# Reshaping a Minibinder Against an HEPN Domain-Containing Protein

The target is the HEPN domain-containing protein from Chthoniobacterales bacterium.

Target sequence: MKGNRDAARAWLAKGESDLAAAHLCINADIALDAAWFHCQQAVEKFLKAWLVARETQFPFVHDLGKLVSLCAGSDTHFERLRPEALALTPFAVQVRYSAEFWPTGSDANLALQAAKTIQQVVKERWPVS

Starting minibinder, the first parent sequence: PSKAARYIDRRFKDPMLAPILRLLAKYLKKGLKHDPEAAEKIRNALKQLITPEELAEIERLNQ

Predicted complex (target, then binder):
Amino acid sequence: MKGNRDAARAWLAKGESDLAAAHLCINADIALDAAWFHCQQAVEKFLKAWLVARETQFPFVHDLGKLVSLCAGSDTHFERLRPEALALTPFAVQVRYSAEFWPTGSDANLALQAAKTIQQVVKERWPVS
Amino acid sequence: PSKAARYIDRRFKDPMLAPILRLLAKYLKKGLKHDPEAAEKIRNALKQLITPEELAEIERLNQ
């Protein structure tokens, strides 16, 4: 129980570090592809943090829709986050490897807001101890 | 705004959902043009959010 809480808090902290990096890039209007990648990484870590705190095992997945489904299995409040998690799909894999995908500031800001919404729900729904 | 974006705005009144659908439709179109694997992932994301009929209309309007 204590070890799971420490691990869960570590996942949460790593996700918040990714979110801070994204926020700085977006505010400076630079490296918007990297910013959106950090938003995707933040969300993955926030959802995993919640699953670890719930002691729910999860496979090695980067699929944010699957992570939402796993969280919703224990707390149906998470199902409403599916659109936000899936908003990050374009930059989860393909943008890092494709010169054809160039995010705008508007795109990156939508990703940032999606990540912040998920952070808020994860923290609000944090398993009490 | 694109034809798909206008359709999305008419069809979906949820202020959280519509911007996300516009984003996914935008990158679906770019993916179909430049990166079929990205397009397939984006299509699969859309399948989780909207009906097959709505997806077919978005794809038609993206042509």
């Amino acid at each position: 129980m204590k070890g799971n809480r420490d691990a869960a808090r570590a996942w949460l902290a790593k996700g918040e570090s990714d979110l801070a990096a994204a926020h700085l890039c977006i505010n400076a209007d630079i490296a918007l592809d990297a910013a959106w990648f950090h938003c995707q990484q933040a969300v993955e870590k926030f959802l995993k943090a919640w699953l670890v705190a719930r002691e729910t095992q999860f496979p090695f997945v980067h699929d944010l829709g699957k992570l939402v489904s796993l969280c919703a299995g224990s707390d149906t409040h998470f199902e409403r986050l599916r659109p936000e998690a899936l908003a990050l799909t374009p930059f989860a894999v393909q943008v890092r490897y494709s010169a054809e995908f160039w995010p705008t500031g508007s795109d990156a800001n939508l990703a940032l807001q999606a990540a912040k919404t998920i952070q808020q729900v994860v923290k609000e729904r944090w398993p009490v101890s | 705004p694109s034809k798909a974006a206008r359709y999305i705005d008419r069809r979906f009144k949820d202020p959280m959902l519509a911007p996300i659908l516009r984003l996914l439709a935008k990158y679906l179109k770019k993916g179909l043009k430049h990166d079929p694997e990205a397009a397939e992932k984006i299509r699969n994301a859309l399948k989780q959010l909207i009906t097959p009929e709505e997806l077919a209309e978005i794809e038609r309007l993206n042509q």

Structures and outcomes alike are computed, not measured: the effect of each mutation was inferred from how a structure prediction model scored the interface.

## Tyr27→Leu/Asp35→Trp

The first variant carried Tyr27→Leu in the binder's helix 2 and Asp35→Trp in the loop after it, and it was a poorer predicted binder than the parent sequence, which was kept. In the parent, Tyr27 lay against the target's Trp36, Pro90, Phe91 and Phe101 and hydrogen-bonded to its Asp107, while Asp35 only grazed Gln94 and Ser98. Neither new side chain was placed with confidence. Leucine has no hydroxyl to replace the hydrogen bond, which may have contributed, but the two mutations were not separated.

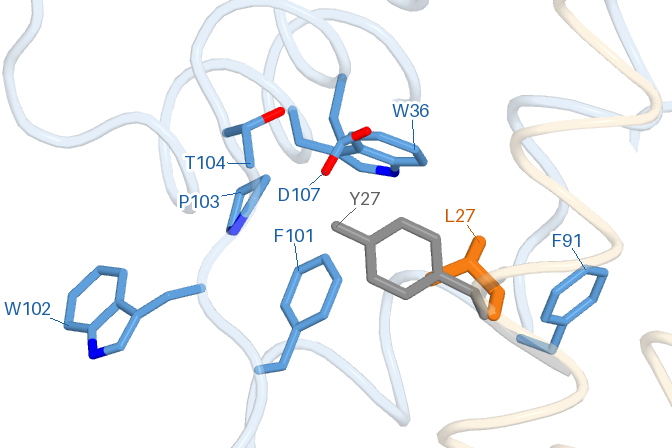
Close-up of Tyr27→Leu, with the old side chain in gray, the new one in orange and target residues including Trp36, Phe101 and Asp107 in blue. In every panel, a dashed line is a polar contact in that particular model; the text counts only contacts that most of the models share.

## Met16→Lys/Leu23→Trp/Ile42→Tyr

This variant joined Met16→Lys and Leu23→Trp in helix 2 with Ile42→Tyr in helix 3, and it was far inferior by the score, so the parent sequence stayed. Leu23 had sat among the target's Trp36, Ala87, Asp107 and Leu110, Ile42 had rested on Pro90, and Met16 had made slight contact with Glu84. The model gave no reliable placement for the replacements. Tryptophan and tyrosine are much bulkier than the residues they replaced and may not have fitted, though the blame cannot be divided.

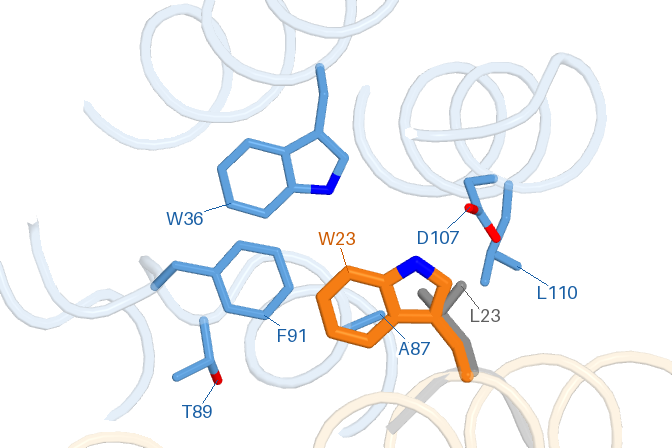
Close-up of Leu23→Trp beside the target's Trp36, Ala87, Asp107 and Leu110.

## Ile20→Gln/Asp35→Tyr/Ile42→Val

Here Ile20→Gln in helix 2, Asp35→Tyr in the loop and Ile42→Val in helix 3 were combined, and the variant was expected to be a much weaker binder. The parent sequence was retained. Ile20 had packed against the target's Pro83, Glu84 and Ala87, and Ile42 against Pro90. The new contacts were too uncertain to read. Glutamine puts a polar group where a greasy one had been, a plausible cost, but one that this trio does not isolate.

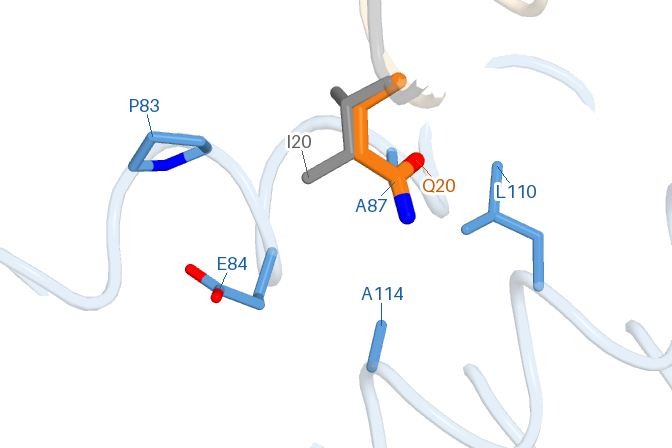
Ile20→Gln, with the variant laid onto the earlier design's pose, near the target's Pro83, Glu84 and Ala87.

## Ile20→Leu/Leu49→Tyr

The next variant paired Ile20→Leu in helix 2 with Leu49→Tyr near the end of helix 3, and it ranked far worse than the parent sequence, which remained in place. Ile20 had its contacts with Pro83, Glu84 and Ala87 of the target, and Leu49 covered Arg82, Pro83 and Leu86. Neither replacement settled into a trustworthy position. Isoleucine and leucine are close in size and greasiness, so the larger, more polar tyrosine looks the more disruptive change, but that is only a guess.

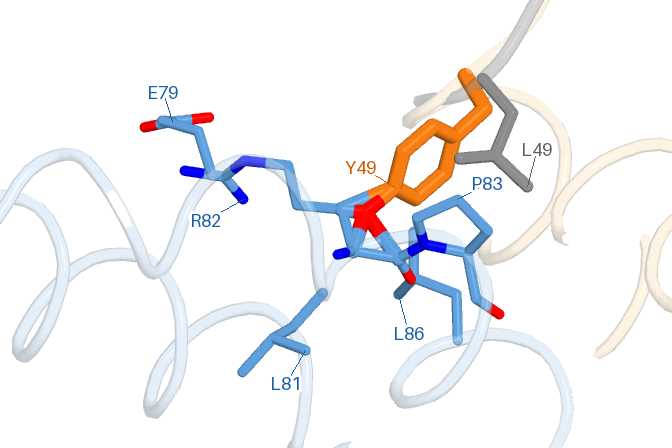
Close-up of Leu49→Tyr with the target's Arg82, Pro83 and Leu86.

## Lys26→His/Gln48→Glu

Lys26→His in helix 2 and Gln48→Glu in helix 3 were tested together, and the pair was predicted to diminish binding; the parent sequence carried on. Lys26 had formed a salt bridge with the target's Asp107. Gln48 had hydrogen-bonded to Arg82 and lain against Leu86. No dependable contacts were modelled for the new residues. Histidine is shorter than lysine and often uncharged, so a weaker pairing with Asp107 is one possible reason. Glutamate opposite an arginine looks reasonable on charge alone.

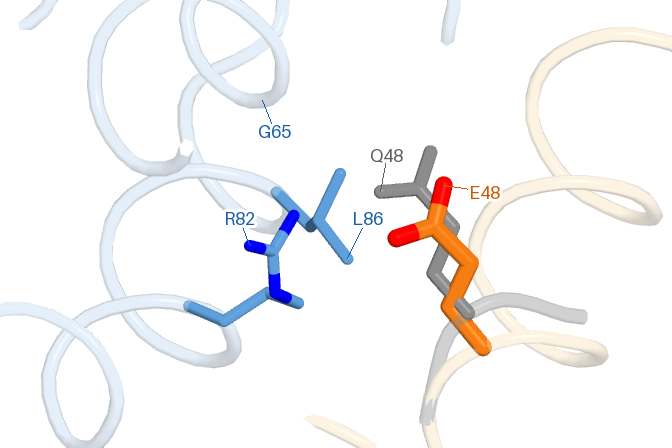
Close-up of Gln48→Glu near the target's Gly65, Arg82 and Leu86.

## Ile42→Leu/Leu49→Met

This variant held two mutations in helix 3, Ile42→Leu and Leu49→Met, and was a far poorer predicted binder, leaving the parent sequence unchanged. Ile42 had touched the target's Pro90, and Leu49 its Arg82, Pro83 and Leu86. The model was unsure where the new side chains sat. Both swaps kept a nonpolar residue of similar size, so the contacts do not explain so large a drop.

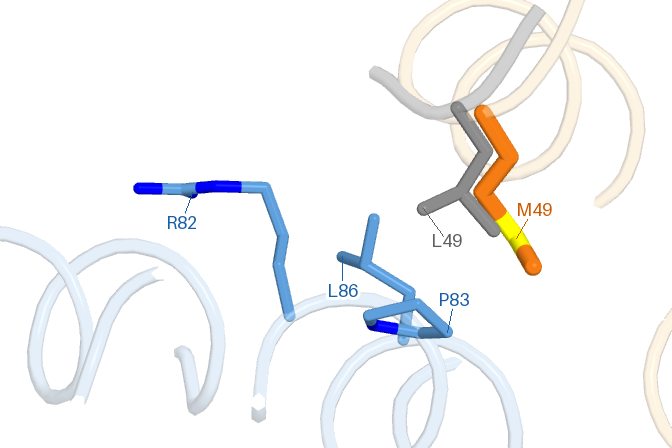
Close-up of Leu49→Met with the target's Arg82, Pro83 and Leu86.

## Gly31→Ala

Gly31→Ala, a single mutation in helix 2, ranked about level with the parent sequence and was not carried forward. Gly31 had no lasting contact with the target, and Ala31 did little more than graze Gln94. Elsewhere, the binder's His34 gained a hydrogen bond to the target's Glu100. One added methyl group at the edge of the interface would be expected to change little.

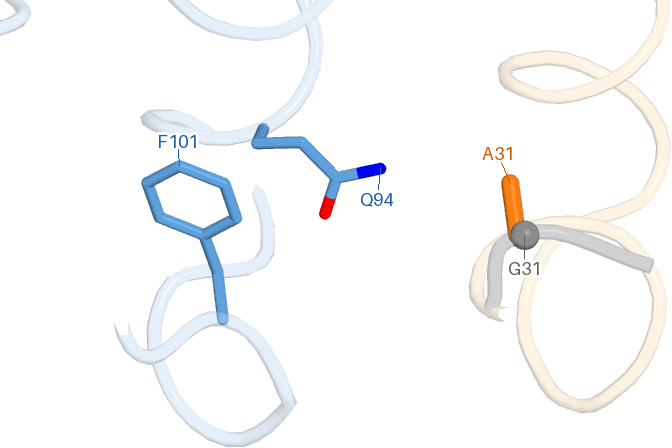
Close-up of Gly31→Ala near the target's Gln94 and Phe101.

## Leu17→Asp

Leu17→Asp, alone near the start of helix 2, was inferior by the score, and the parent sequence was kept. Leu17 had packed against the target's Pro83, whereas Asp17 had no confidently modelled position. Since this was the only mutation, the loss belongs to it. A charged side chain is a poor match for nonpolar proline, which probably accounts for the result.

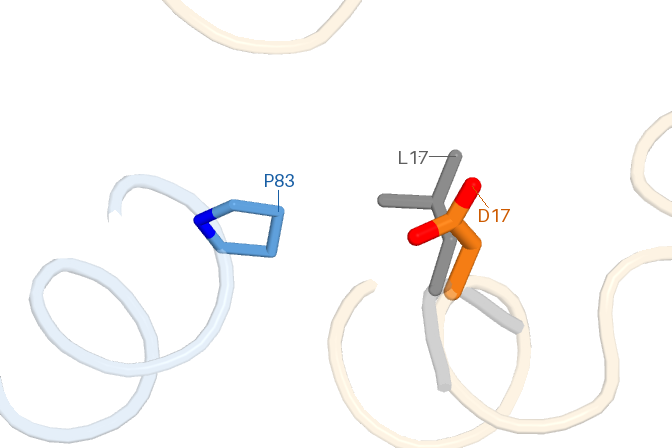
Close-up of Leu17→Asp beside the target's Pro83.

## Leu23→Asp/Asp35→Asn

With Leu23→Asp in helix 2 and Asp35→Asn in the loop, the variant was expected to be a far weaker binder, and the parent sequence went on unaltered. Leu23 had been surrounded by the target's Trp36, Ala87, Asp107 and Leu110; Asp35 made only marginal contact with Gln94 and Ser98. The replacements' contacts could not be trusted. Aspartate at 23 would bring a negative charge close to the target's own Asp107, a likely penalty, although Asp35→Asn was changed too.

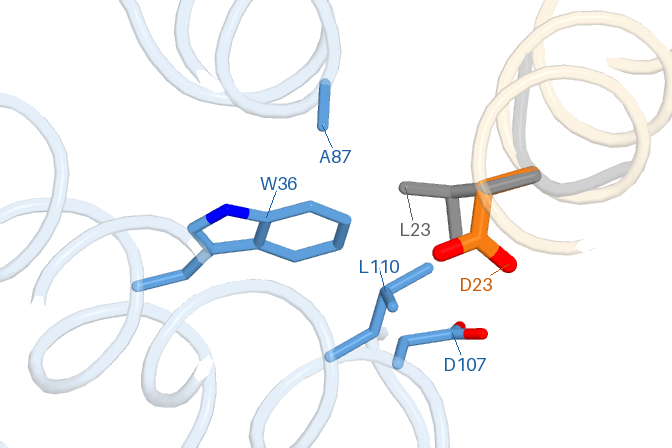
Leu23→Asp, with the variant laid onto the earlier design's pose, near the target's Trp36, Ala87, Asp107 and Leu110.

## Leu23→Tyr/His34→Lys

Leu23→Tyr and His34→Lys, both in helix 2, together gave a variant that ranked far worse, so neither entered the parent sequence. Leu23 had the same four target neighbors as before, and His34 had lain against Glu100. Neither new residue was confidently placed. Tyrosine is larger and more polar than leucine, which may have suited this spot badly. Lysine facing Glu100 is sensible on charge, so the contacts give no clear case against it.

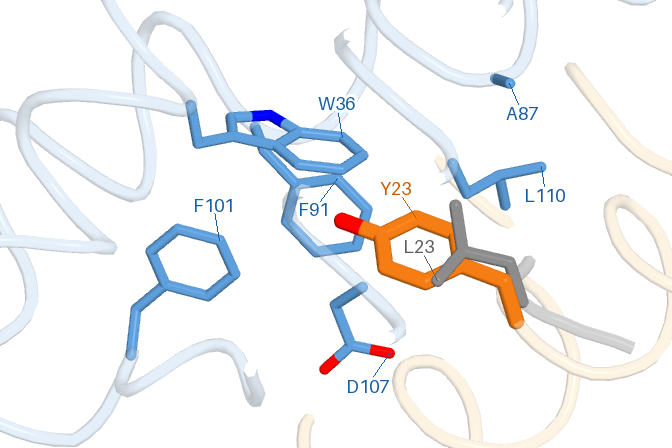
Close-up of Leu23→Tyr with the target's Trp36, Ala87, Asp107 and Leu110.

## Asp35→Glu/Leu49→Gln

The loop mutation Asp35→Glu was joined to Leu49→Gln in helix 3, and the pair was predicted to diminish binding severely; the parent sequence stood. Leu49 had packed on the target's Arg82, Pro83 and Leu86, while Asp35 contributed little. The model offered no firm contacts for either replacement. Asp35→Glu preserved the charge, so the swap of a nonpolar leucine for polar glutamine is the likelier source of trouble, though this was not tested alone.

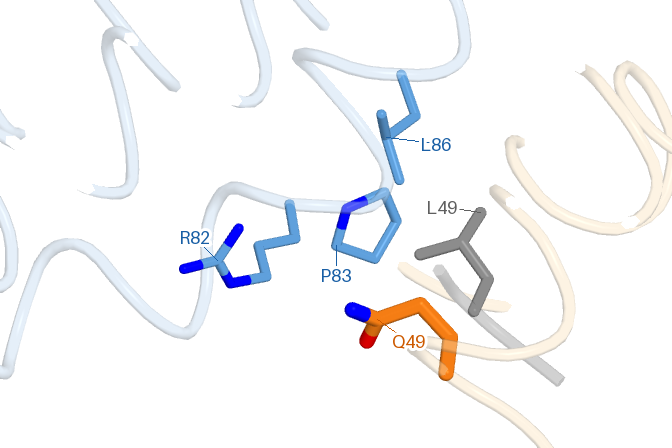
Close-up of Leu49→Gln with the target's Arg82, Pro83 and Leu86.

## Tyr27→Met

Tyr27→Met was made by itself in helix 2, and the variant was a far poorer predicted binder than the parent sequence, which was retained. Tyr27 had combined contacts to Trp36, Pro90, Phe91 and Phe101 of the target with a hydrogen bond to Asp107. Met27 had no well-defined position. Methionine is nonpolar but lacks both the aromatic ring and the hydroxyl, and their loss probably explains the drop.

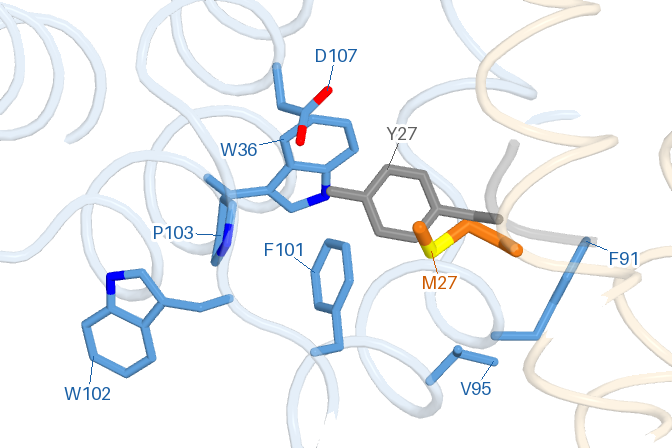
Close-up of Tyr27→Met near the target's Trp36, Phe91, Phe101 and Asp107.

## Tyr27→Arg

Tyr27→Arg, again a single mutation, came out roughly equal to the parent sequence and was not adopted. The binder shifted on the target. Arg27 kept contact with Trp36, and its side chain hydrogen-bonded to the backbone of Ala87. The binder's Lys41, Ile42 and Ala45 moved onto Phe91, while Leu23 lost Asp107 and both Leu24 and Ile42 lost Pro90. The new contacts may have offset the lost ones, so this says little about arginine in the original pose.

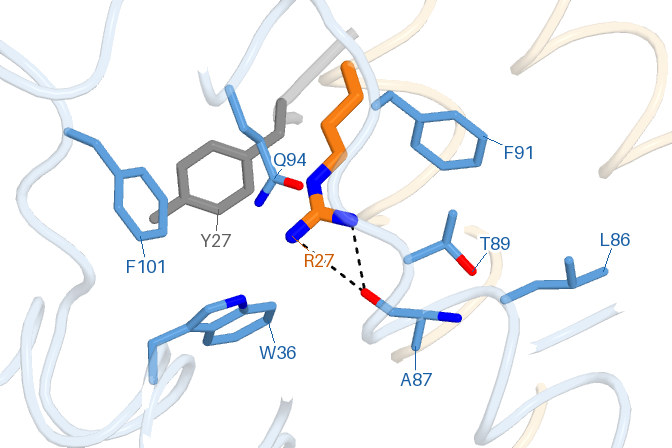
Close-up of Tyr27→Arg near the target's Trp36, Ala87 and Phe91.

## Leu24→Val/Lys30→Trp

Leu24→Val and Lys30→Trp, both in helix 2, formed a variant that was inferior by the score, and the parent sequence was left as it was. Leu24 had rested on the target's Pro90, and Lys30 on Phe101. The new side chains were not reliably positioned. Valine is shorter than leucine and may have reached Pro90 less well, but the effect of tryptophan cannot be separated from it.

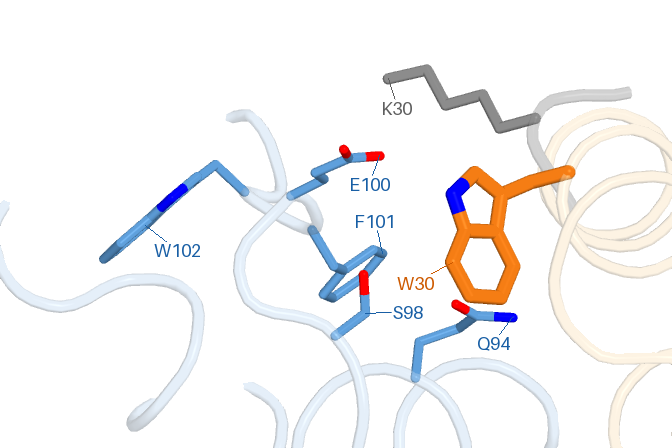
Close-up of Lys30→Trp near the target's Glu100, Phe101 and Trp102.

## Pro19→Lys

Pro19→Lys, a lone mutation in helix 2, was predicted to boost binding greatly, and it was carried into the parent sequence. Pro19 had packed on the target's Leu110, and Lys19 did so too; the binder's Met16 also came to lie against Leu110. Lysine's long hydrocarbon stretch can cover a leucine while its charged end stays in water, which may have helped. The contacts changed too little to explain the full size of the gain.

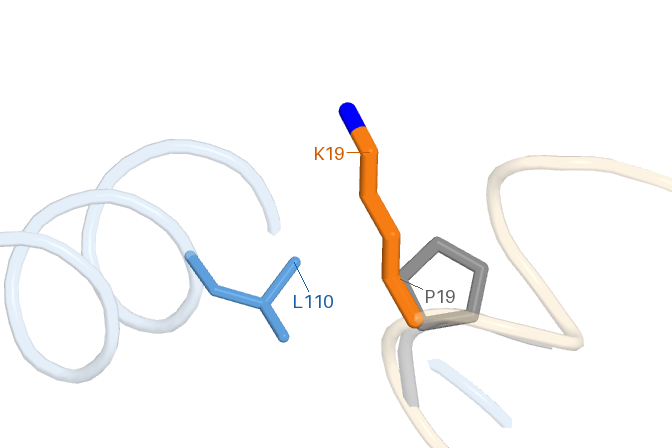
Close-up of Pro19→Lys against the target's Leu110.

## Tyr27→Trp/Leu49→Trp

Built on the Lys19 parent, this variant placed tryptophan at two sites, Tyr27→Trp in helix 2 and Leu49→Trp in helix 3, and it ranked far worse. The parent sequence kept Tyr27 and Leu49. Tyr27 had held Trp36, Pro90, Phe101 and Asp107 of the target, and Leu49 its Arg82, Pro83 and Leu86. Neither tryptophan had a confident pose. Tryptophan keeps an aromatic ring but is larger than either original residue, so crowding is possible at one site or both.

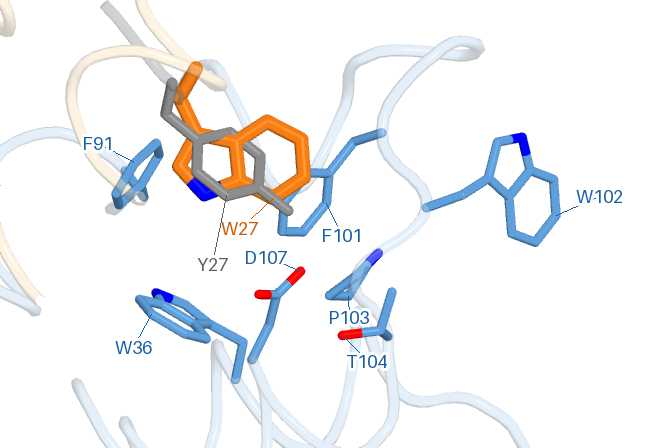
Close-up of Tyr27→Trp near the target's Trp36, Phe101 and Asp107.

## Lys30→Ile/Gly31→Ala/Lys41→Val

Three mutations, Lys30→Ile and Gly31→Ala in helix 2 and Lys41→Val in helix 3, were combined, and the variant was a better predicted binder; all three joined the parent sequence. Lys30, Gly31 and Lys41 had each made only slight contact with the target. Val41 now packed on Val93, as did the binder's Ala38, and His34 gained a hydrogen bond to Glu100. Ile30 and Ala31 made no steady contact. Nonpolar valine suits Val93, a plausible part of the gain, but the three were not tested apart here.

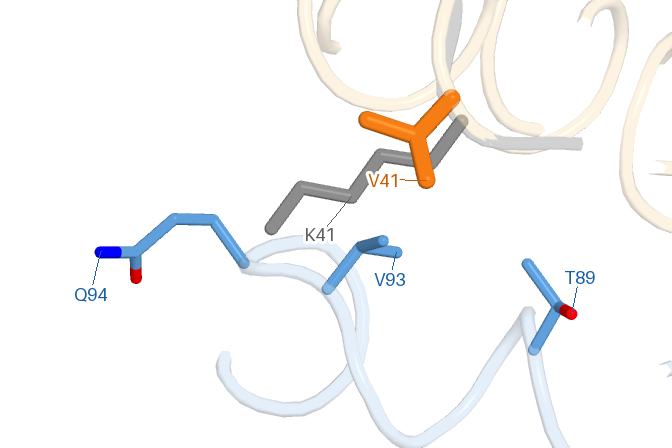
Close-up of Lys41→Val near the target's Thr89, Val93 and Gln94.

## Leu17→Phe/Thr51→Ser

Leu17→Phe in helix 2 and Thr51→Ser in the loop after helix 3 were introduced together, and the variant was superior by the score, so both were carried forward. Phe17 packed on the target's Pro83, as Leu17 had. Residue 51 had no steady target contact before or after, while the binder's Ile30 now reached Phe101. The larger aromatic ring may cover Pro83 better, but the pair was not separated.

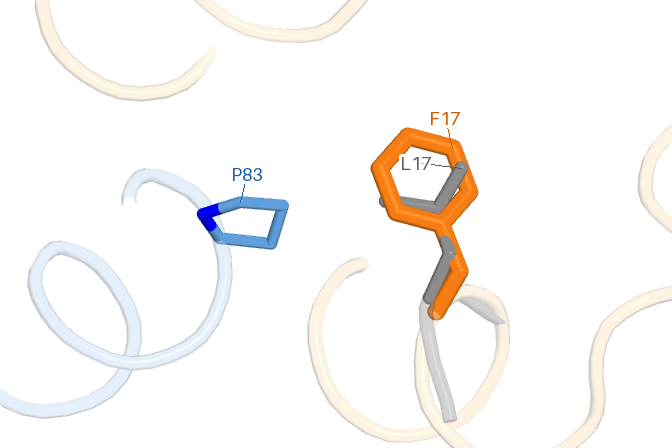
Close-up of Leu17→Phe against the target's Pro83.

## Lys26→Glu/Leu49→Lys

Lys26→Glu in helix 2 and Leu49→Lys in helix 3 were made together, and the variant was expected to be a much weaker binder, so the parent sequence was unchanged. Lys26 had its salt bridge with the target's Asp107, and Leu49 its packing on Arg82, Pro83 and Leu86. No reliable contacts replaced them. Both mutations set like charges near each other, glutamate by Asp107 and lysine by Arg82, so repulsion is a likely cause.

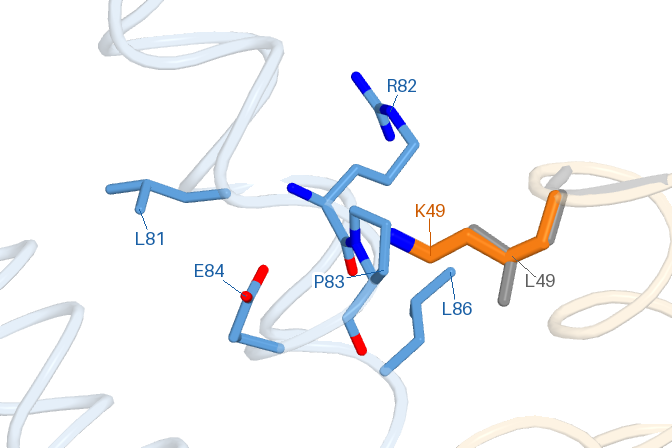
Leu49→Lys, with the variant laid onto the earlier design's pose, near the target's Arg82, Pro83 and Leu86.

## The final design

The best predicted binder carried Leu17→Phe, Pro19→Lys, Lys30→Ile, Gly31→Ala, Lys41→Val and Thr51→Ser, and ranked far better than the starting minibinder.

Final sequence: PSKAARYIDRRFKDPMFAKILRLLAKYLKIALKHDPEAAEVIRNALKQLISPEELAEIERLNQ

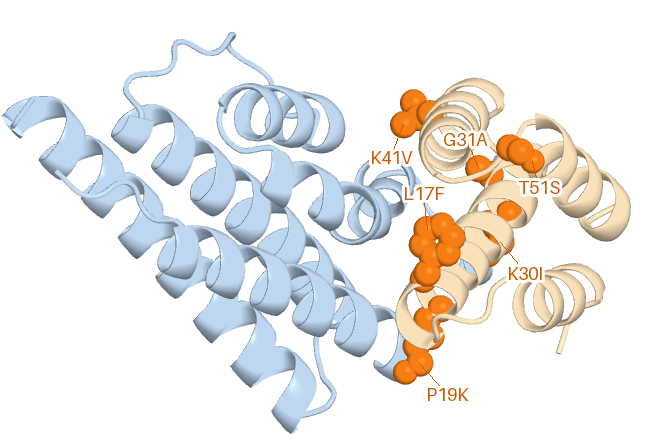
The whole final complex, with the target in pale blue, the binder in pale orange and the mutated side chains as orange spheres.

## What this target wants from a binder

The predictions favored a nonpolar helix 2 with a few well-placed polar groups. Position 17 called for a nonpolar side chain against Pro83: aspartate alone did worse, and phenylalanine was in a variant that did better. At 19, lysine over Leu110 had the clearest support, having been tested alone. Ile20 and Leu23 filled the greasy center, and every variant that replaced either ranked far worse, always with other mutations present.

Tyr27 was best kept, since methionine alone was much poorer; arginine held level only by shifting the pose. Lys26 suited Asp107, and both variants that replaced it lost ground, though each had a second mutation. Near Glu100, the final design placed Lys33 in a salt bridge and His34 in a hydrogen bond.

In helix 3, Leu49 belonged against Arg82, Pro83 and Leu86: five different replacements all sat in far poorer variants, though never alone. Ile42 was likewise best left in place, with the same doubt. Nonpolar residues at 30 and 41 appeared in a better variant, near Phe101 and Val93.

What the predictions advise avoiding is negative charge near Asp107, polar or charged groups against Pro83, and exchanges at the packed central positions, where even similar nonpolar residues came with losses.